# Side-chain chemistry at a nanobody interface with a CENP-V/GFA domain

A surface that mixes hydrophobic side chains with charged and polar groups sets a binder two tasks: to shield the former from water, and to avoid burying the latter without a partner. A site spanning strands, helices and loops of a bacterial CENP-V/GFA domain-containing protein posed this problem for a 124-residue nanobody. All structures and changes in binding described here were predicted by computation, and none was observed experimentally.

Target sequence: MVASISGSIQGDECIESYFFCQHCGVYTVEVYWDMFSGDEKASVHGPVSKAEGDAQVELIGQCSRPWDKKCRCPAHLSYFGESLD

Starting nanobody: QVQLVESGGGLVQAGGSLRLSCAASRRSVSTFNMAWFRQAPGKEREFVAKIRANNGATTYGDSVKGRFTISRDKGKNTVYLQMDSLKPEDTAVYYCAASTVFIDTSEEEFYDYWGQGTQVTVSS

Predicted starting complex, target first:
């Protein structure tokens, strides 16, 4: 796992984790939602280009507390936008 | 689970207009990257338009740019596709889609939730 960011969105927790495959040269993104409705979802998305994944990893790296779903730093706000609680 | 229901499709003359609606349940449309895709008979599904969750930014496929507009209404929990200057080549089933991934992308494999589709037919 290269980077991960957690956010609270309308009471749900979202965790997005970036994995780089060295021999493939691409990322995969693992997405976890812990929903208040009782739904839990884990999904894997990819391939994500190296350029796109690197940009997101760099953005996450600007946050000193990416694991903190309650963080509202500029990186969190840029990543989650208006969705962020 | 999130449910998406499209409506507003139908038969229209070339040069006409239609507005498609996509009603979402269980979560605000502003918490997803939302998109419209379409599939004509015998063709691959193609990207039409998207609206980004985090900033409301819109992006359009080249074949519809300048003619179609995606928007959202948080109060009605609905995403719209306004289609103007319709052409016969716009004939397709139109699908609403939502992505739980916050990455900005037009690739259909990134969309987890799909509606049933609504038929748009443009006669010449």
């Amino acid at each position: 796992m290269v980077a991960s960011i957690s956010g609270s969105i309308q009471g749900d927790e979202c965790i997005e984790s970036y994995f780089f495959c060295q021999h493939c040269g691409v990322y995969t993104v693992e997405v976890y939602w812990d929903m208040f409705s009782g739904d839990e979802k884990a999904s894997v998305h990819g391939p994500v280009s190296k350029a796109e994944g690197d940009a997101q990893v760099e953005l996450i790296g600007q946050c000193s507390r990416p694991w903190d779903k309650k963080c509202r730093c500029p990186a969190h706000l840029s990543y989650f936008g208006e969705s962020l609680d | 689970q999130v449910q998406l229901v499209e409506s507003g499709g139908g038969l229209v003359q070339a040069g006409g207009s239609l507005r498609l609606s996509c009603a979402a349940s269980r979560r605000s449309v502003s918490t997803f990257n939302m998109a419209w895709f379409r599939q004509a008979p015998g063709k691959e599904r193609e990207f039409v338009a998207k609206i980004r969750a985090n900033n409301g930014a819109t992006t359009y496929g080249d074949s519809v740019k300048g003619r179609f507009t995606i928007s959202r209404d948080k109060g009605k929990n609905t995403v719209y596709l306004q289609m103007d200057s319709l052409k016969p080549e716009d004939t397709a089933v139109y699908y609403c889609a939502a992505s739980t991934v916050f990455i900005d992308t037009s690739e259909e494999e990134f969309y987890d939730y799909w509606g049933q589709g609504t038929q748009v037919t443009v006669s010449s």

Numbering runs sequentially along each chain and follows no antibody scheme. Each round introduced substitutions into the template, the best design up to that point, within the binding loops CDR1, CDR2 and CDR3. The starting nanobody could not be placed on the target with confidence.

## CDR2 and the neighbouring loops

In round 1, the CDR2 substitution N54Y underperformed the starting design in silico and was dropped. Neither the small amide nor the large aromatic ring gave a reliable model of the complex, so no contacts could explain the difference.

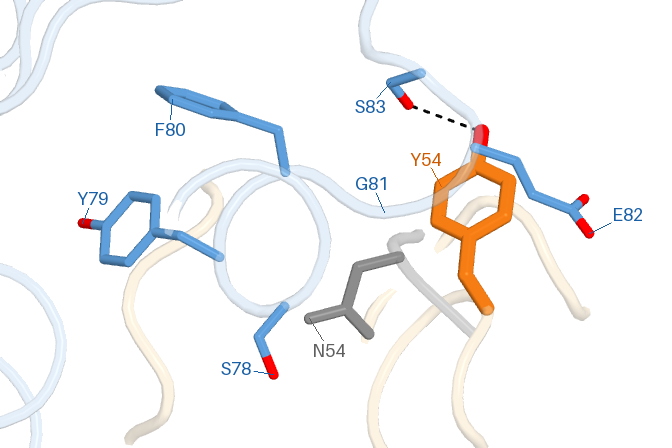
N54Y beside target residues Ser78 to Ser83, with the old side chain in gray, the new one in orange and the target's residues in blue. Each close-up shows one of several predicted models, with close polar atoms joined by dashes; the text counts only contacts that most of the models share.

Round 2 combined N54S with I103L and E107R in CDR3, and the predicted effect was positive. A defined complex emerged, in which binder Ser54 formed a backbone-to-backbone hydrogen bond with target Glu82. Binder Leu103 lay against target Val48 and Gln56, and binder Arg107 donated a hydrogen bond to the backbone of target Pro47. This round could not apportion the credit, and all three substitutions entered the template.

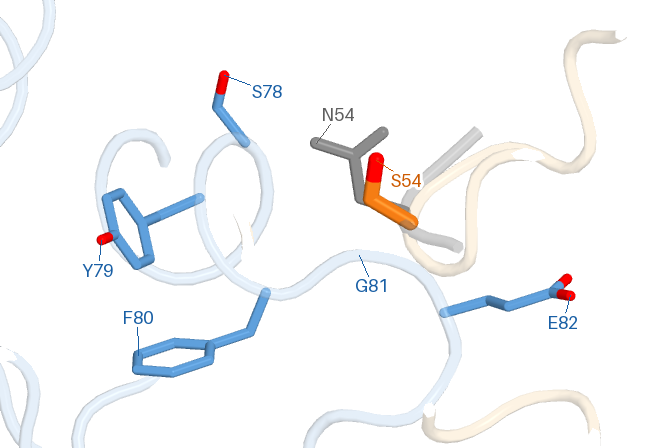
N54S with target residues Ser78 to Glu82.

Round 3 introduced S28Q in CDR1 together with F102L and R107M, a set expected to reduce affinity and not retained. In the template, Phe102 nestled among target Ile9, Cys14, Glu16, Trp33, Tyr79 and Phe80, whereas Ser28 only grazed target Gln10. The variant had no dependable placement. Losing the ring or the Arg107 hydrogen bond may have been responsible, but the changes were not separated.

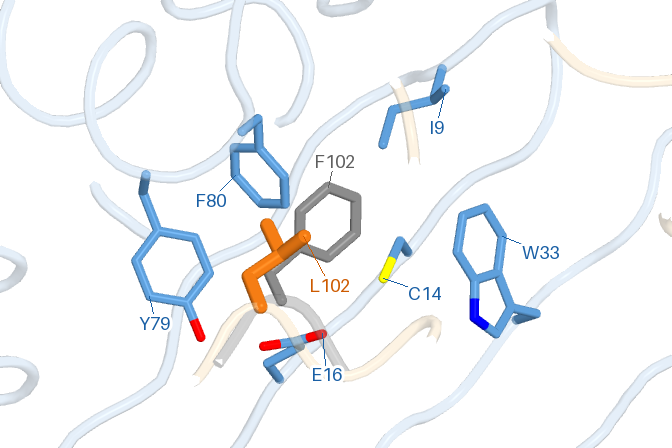
F102L among target Ile9, Cys14, Glu16, Trp33, Tyr79 and Phe80.

For S54T, in round 4, the predicted effect was neutral, and serine stayed. Threonine rested against target Phe80 and Gly81 in place of the backbone bond to Glu82, while binder Phe102 lost contact with target Ile9. The packing offered by the extra methyl group may have roughly balanced these losses.

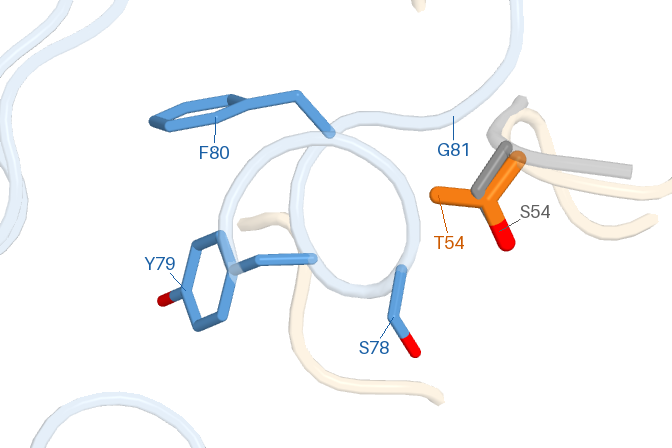
S54T alongside target Ser78, Tyr79, Phe80 and Gly81.

## CDR3 and its surroundings on the target's strands

V101I performed about as well as the template in silico in round 5 and was not adopted. Binder Val101 sat on target Val31 and His45, and isoleucine kept these partners while also reaching Val29. This patch of strand apparently had room for another carbon but offered little reward for it.

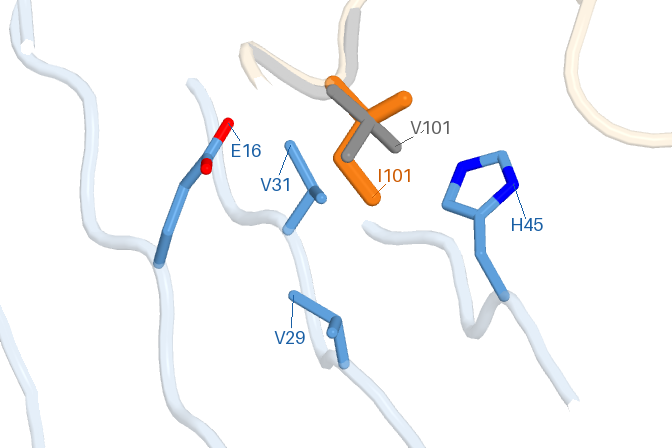
V101I with target Glu16, Val29, Val31 and His45.

Round 6 tested F102R, which was expected to enhance affinity and was carried forward. Arginine preserved the backbone hydrogen bond to target Glu16 and the packing against Glu16, Tyr79 and Phe80. It gave up target Ile9, Cys14 and Trp33 but added a hydrogen bond to the Phe80 backbone. Elsewhere, binder Thr100 met target Lys41, and binder Ser30 lost a backbone bond to target Ser83. A pocket that is both aromatic and acidic plausibly suited a side chain able to pack and to donate hydrogen bonds.

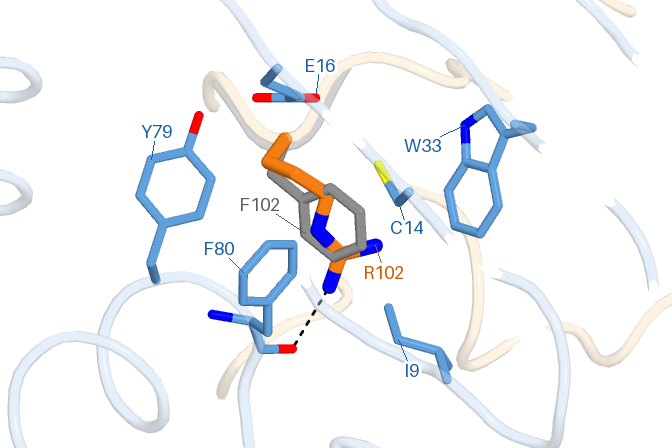
F102R amid target Ile9, Cys14, Glu16, Trp33, Tyr79 and Phe80.

In round 7, the CDR1 substitution S30N left predicted affinity essentially unchanged, and the template stood. Serine had only brushed target Gln10 and Ser83, and asparagine was similarly peripheral to Glu82 and Ser83, consistent with a position that contributed little.

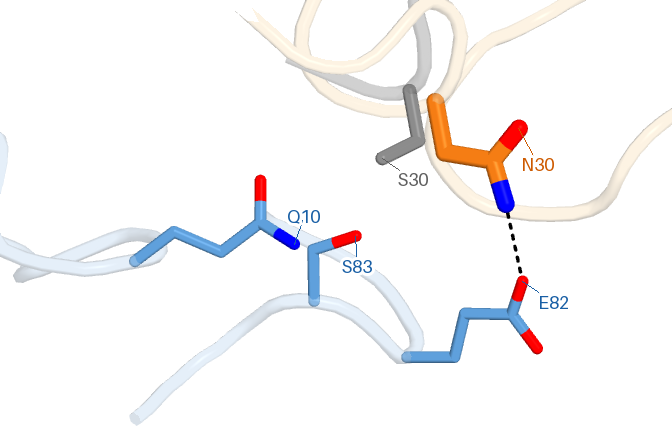
S30N near target Gln10, Glu82 and Ser83.

Round 8 restored two starting residues through R102F and R107E, with a strongly negative predicted effect. The template's arginines had bonded to the target backbone at Phe80 and Pro47, and without them no reliable complex was obtained. Both arginines were kept. The variant differed from the well-placed round 2 design only at position 107, which implicated glutamate there. Its carboxylate cannot donate a hydrogen bond to a backbone carbonyl and may also have been repelled by this acidic target.

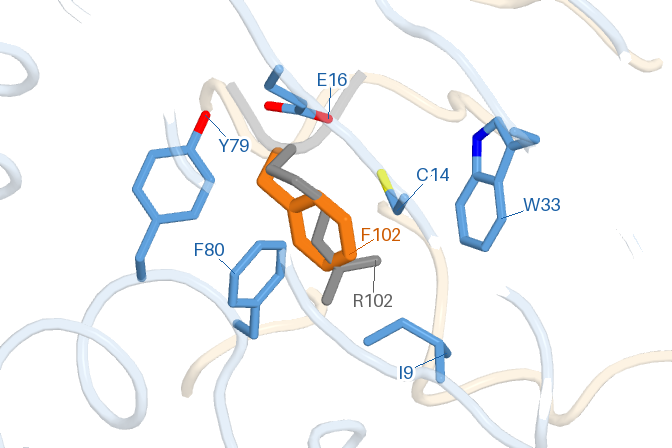
R102F shown with target Ile9, Cys14, Glu16, Trp33, Tyr79 and Phe80.

V101N, in round 9, underperformed in silico and was set aside. Asparagine stayed against target His45 and hydrogen-bonded to it, but no longer touched Val31. Binder Arg102 exchanged its bond to the target Phe80 backbone for a salt bridge with Glu16, and binder Thr31 gained packing against target Ile9. Given the tolerance of isoleucine, the result suggested that new polar contacts did not repay the loss of hydrophobic cover at position 101.

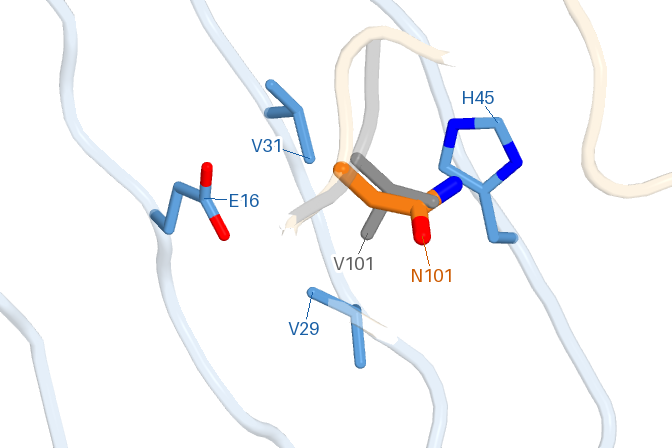
V101N beside target Glu16, Val29, Val31 and His45.

Round 10 brought together S30N, L103H and Y113Q, which were expected to reduce affinity greatly and were discarded. Binder Leu103 had contacted target Val48 and Gln56, and binder Tyr113 had lain against target Lys41. The variant could not be positioned with any certainty. Because S30N alone had been neutral, the likelier cause was the move to more polar side chains at 103, 113 or both.

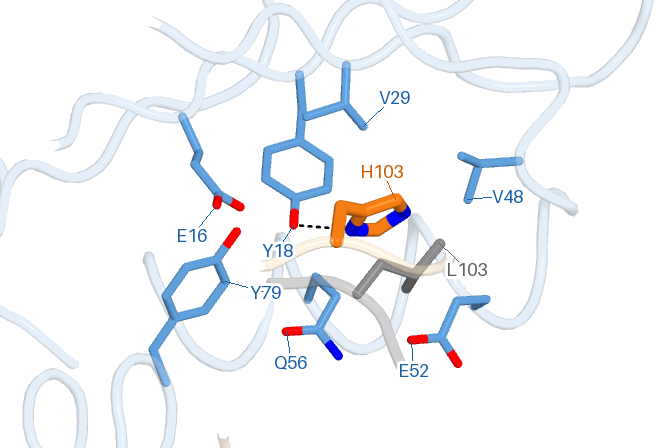
L103H with target residues including Tyr18, Val29, Val48, Glu52 and Gln56.

With S54N and R102H, the round 11 design outperformed the template in silico and replaced it. Binder Ser54 had by then been resting on target Phe80, and asparagine formed a hydrogen bond to the backbone of target Ser78. Binder His102 lost arginine's bond to the target Phe80 backbone but kept its other contacts, recovered Trp33, and added a hydrogen bond to Glu16 and a backbone bond to Gln56. Binder Leu103 also reached target Tyr18 and Val29, and binder Asp104 made a backbone bond to target Glu52. Histidine may have united aromatic packing with hydrogen bonding, although its contribution was not isolated from that of Asn54.

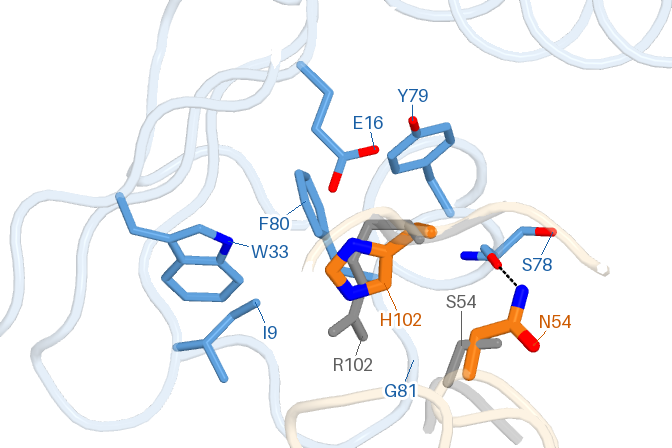
R102H and S54N with target Ile9, Glu16, Trp33 and Ser78 to Gly81.

Round 12 applied R52Y in CDR2 along with V101F and D104H, and the predicted effect was severely negative. None was retained. In the template, Arg52 scarcely reached target Gln56, Val101 fitted against target Val29, Val31 and His45, and Asp104 made its backbone bond to target Glu52. Phenylalanine may have been too bulky for the valine's space, but with three changes and no trustworthy model of the complex, the cause remained open.

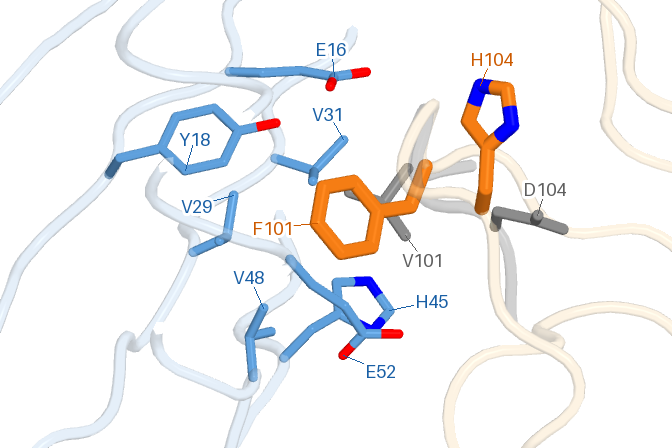
V101F and D104H with target residues including Val29, Val31, His45 and Glu52.

The round 13 pair, L103K and F110R, underperformed by a wide margin in silico and was rejected. Binder Leu103 had covered target Tyr18, Val29 and Val48, while binder Phe110 covered target His45, Gly46 and Val48. No convincing binding mode remained, perhaps because charged groups are costly to strip of water against such a largely nonpolar surface.

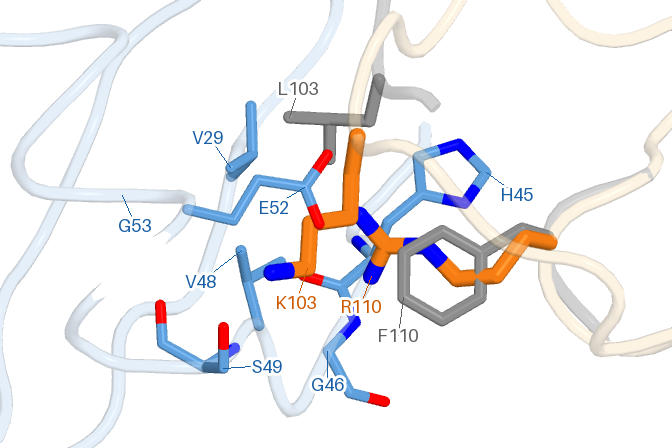
L103K and F110R overlaid on the template's pose, with target residues including Val29, His45, Gly46, Val48 and Glu52.

## CDR1 and the aromatic residues of CDR3

In round 14, R27I in CDR1 was expected to enhance affinity, and it joined the template. Arginine had packed against target Asp12 and Met35 and formed a salt bridge with Asp12, whereas isoleucine kept only Met35. However, binder Arg26 gained a salt bridge with target Asp39 and a hydrogen bond to the Ser37 backbone, and binder Phe32 settled onto target Met35. The contacts of binder Leu103 with target Val29 and binder Asp104 with target Glu52 disappeared. The benefit seemed to come from a better fit of the loop as a whole.

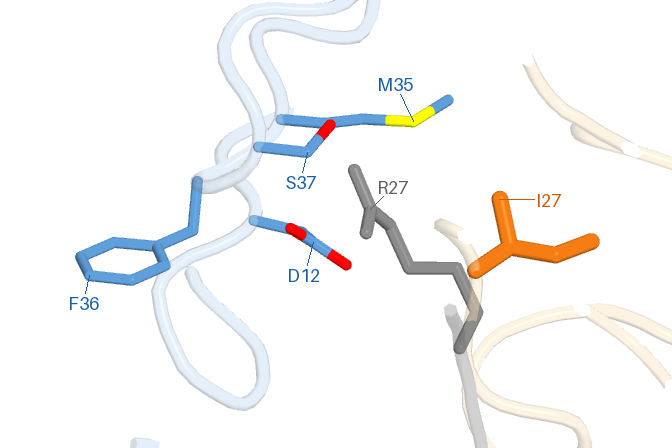
R27I next to target Asp12, Met35, Phe36 and Ser37.

Round 15 combined I27R, S28P and H102G, with a sharply negative predicted effect that left the template unchanged. Binder Ile27 had touched target Met35, Ser28 had hydrogen-bonded to target Gln10, and His102 had occupied the aromatic pocket. The variant lacked a credible placement. Since Arg27 had been compatible with a defined complex earlier, suspicion fell on proline, which removes the hydroxyl and constrains the backbone, and on glycine, which would leave the pocket empty.

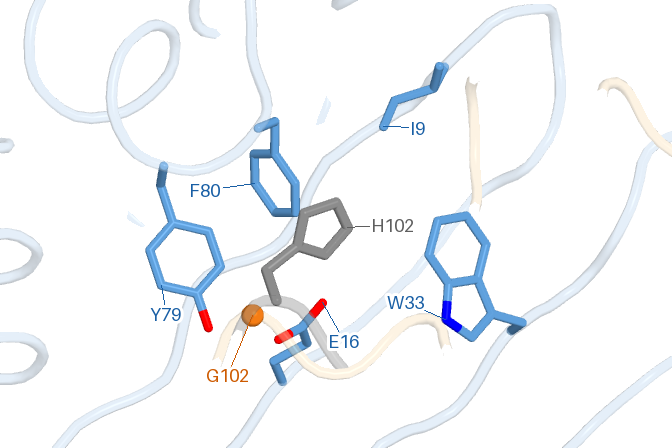
H102G overlaid on the template's pose, with target Ile9, Glu16, Trp33, Tyr79 and Phe80.

F110L and Y113L, tested together in round 16, were expected to reduce affinity substantially and were not kept. Binder Leu110 held target His45 but lost Gly46 and Val48, and binder Leu113 held target Lys41 but lost Met35. Binder Ile27 also parted from that methionine. Binder Thr100 traded packing against target Trp33 for contact with Lys41 and a hydrogen bond to His45, while binder Asp112 traded its bond to target His45 for a salt bridge with Lys41. Hydrophobicity alone appeared insufficient, with the reach of a ring needed at one or both positions.

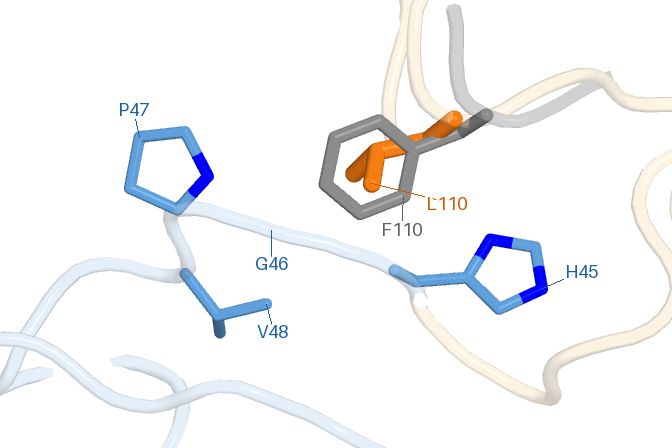
F110L beside target His45, Gly46, Pro47 and Val48.

In round 17, T31I in CDR1 underperformed in silico, so threonine remained. Isoleucine preserved the contacts with target Ile9 and Trp33 and added Gln10, while binder Leu103 shifted from target Val48 to Val29. These modest rearrangements did not clearly account for the decline.

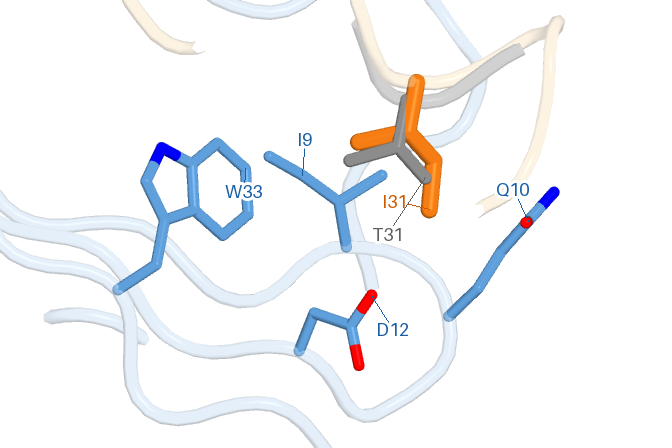
T31I with target Ile9, Gln10, Asp12 and Trp33.

## The whole interface

The best design was that of round 14, which far outperformed the starting nanobody in silico and had a confidently modelled interface. It carried R27I, F102H, I103L and E107R, with position 54 back at its original asparagine.

Final nanobody: QVQLVESGGGLVQAGGSLRLSCAASRISVSTFNMAWFRQAPGKEREFVAKIRANNGATTYGDSVKGRFTISRDKGKNTVYLQMDSLKPEDTAVYYCAASTVHLDTSREEFYDYWGQGTQVTVSS

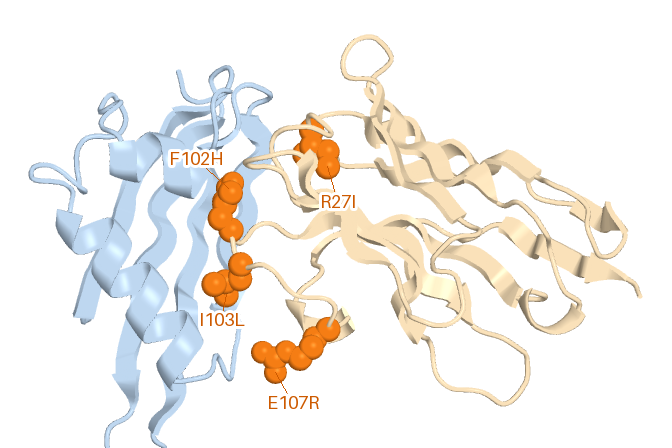
The final complex, with the target in pale blue, the binder in pale orange and the side chains that differ from the start as orange spheres.

The predictions favored an interface carried mainly by CDR3. At binder position 102, they preferred a side chain that could both pack and donate hydrogen bonds, with histidine in the best design sitting among target Glu16, Trp33, Tyr79 and Phe80. Around it they favored valine or isoleucine at 101, leucine at 103, arginine at 107 to reach the target Pro47 backbone, and aromatic rings at 110 and 113. Binder Thr100 and Asp112, which were never varied, added hydrogen bonds to the target's strands.

In the supporting loops, the models favored isoleucine at binder position 27 against target Met35, flanked by the polar contacts of Arg26 and Ser28, and threonine over isoleucine at 31. Small polar residues were accommodated at 54. The clearest choices to avoid were glutamate at 107, asparagine at 101 and, at least in the starting sequence, tyrosine at 54. With less certainty, because the substitutions came in groups, the predictions also argued against a bulky ring at 101, leucine or glycine at 102, proline at 28, and polar or charged replacements at 103, 110 and 113.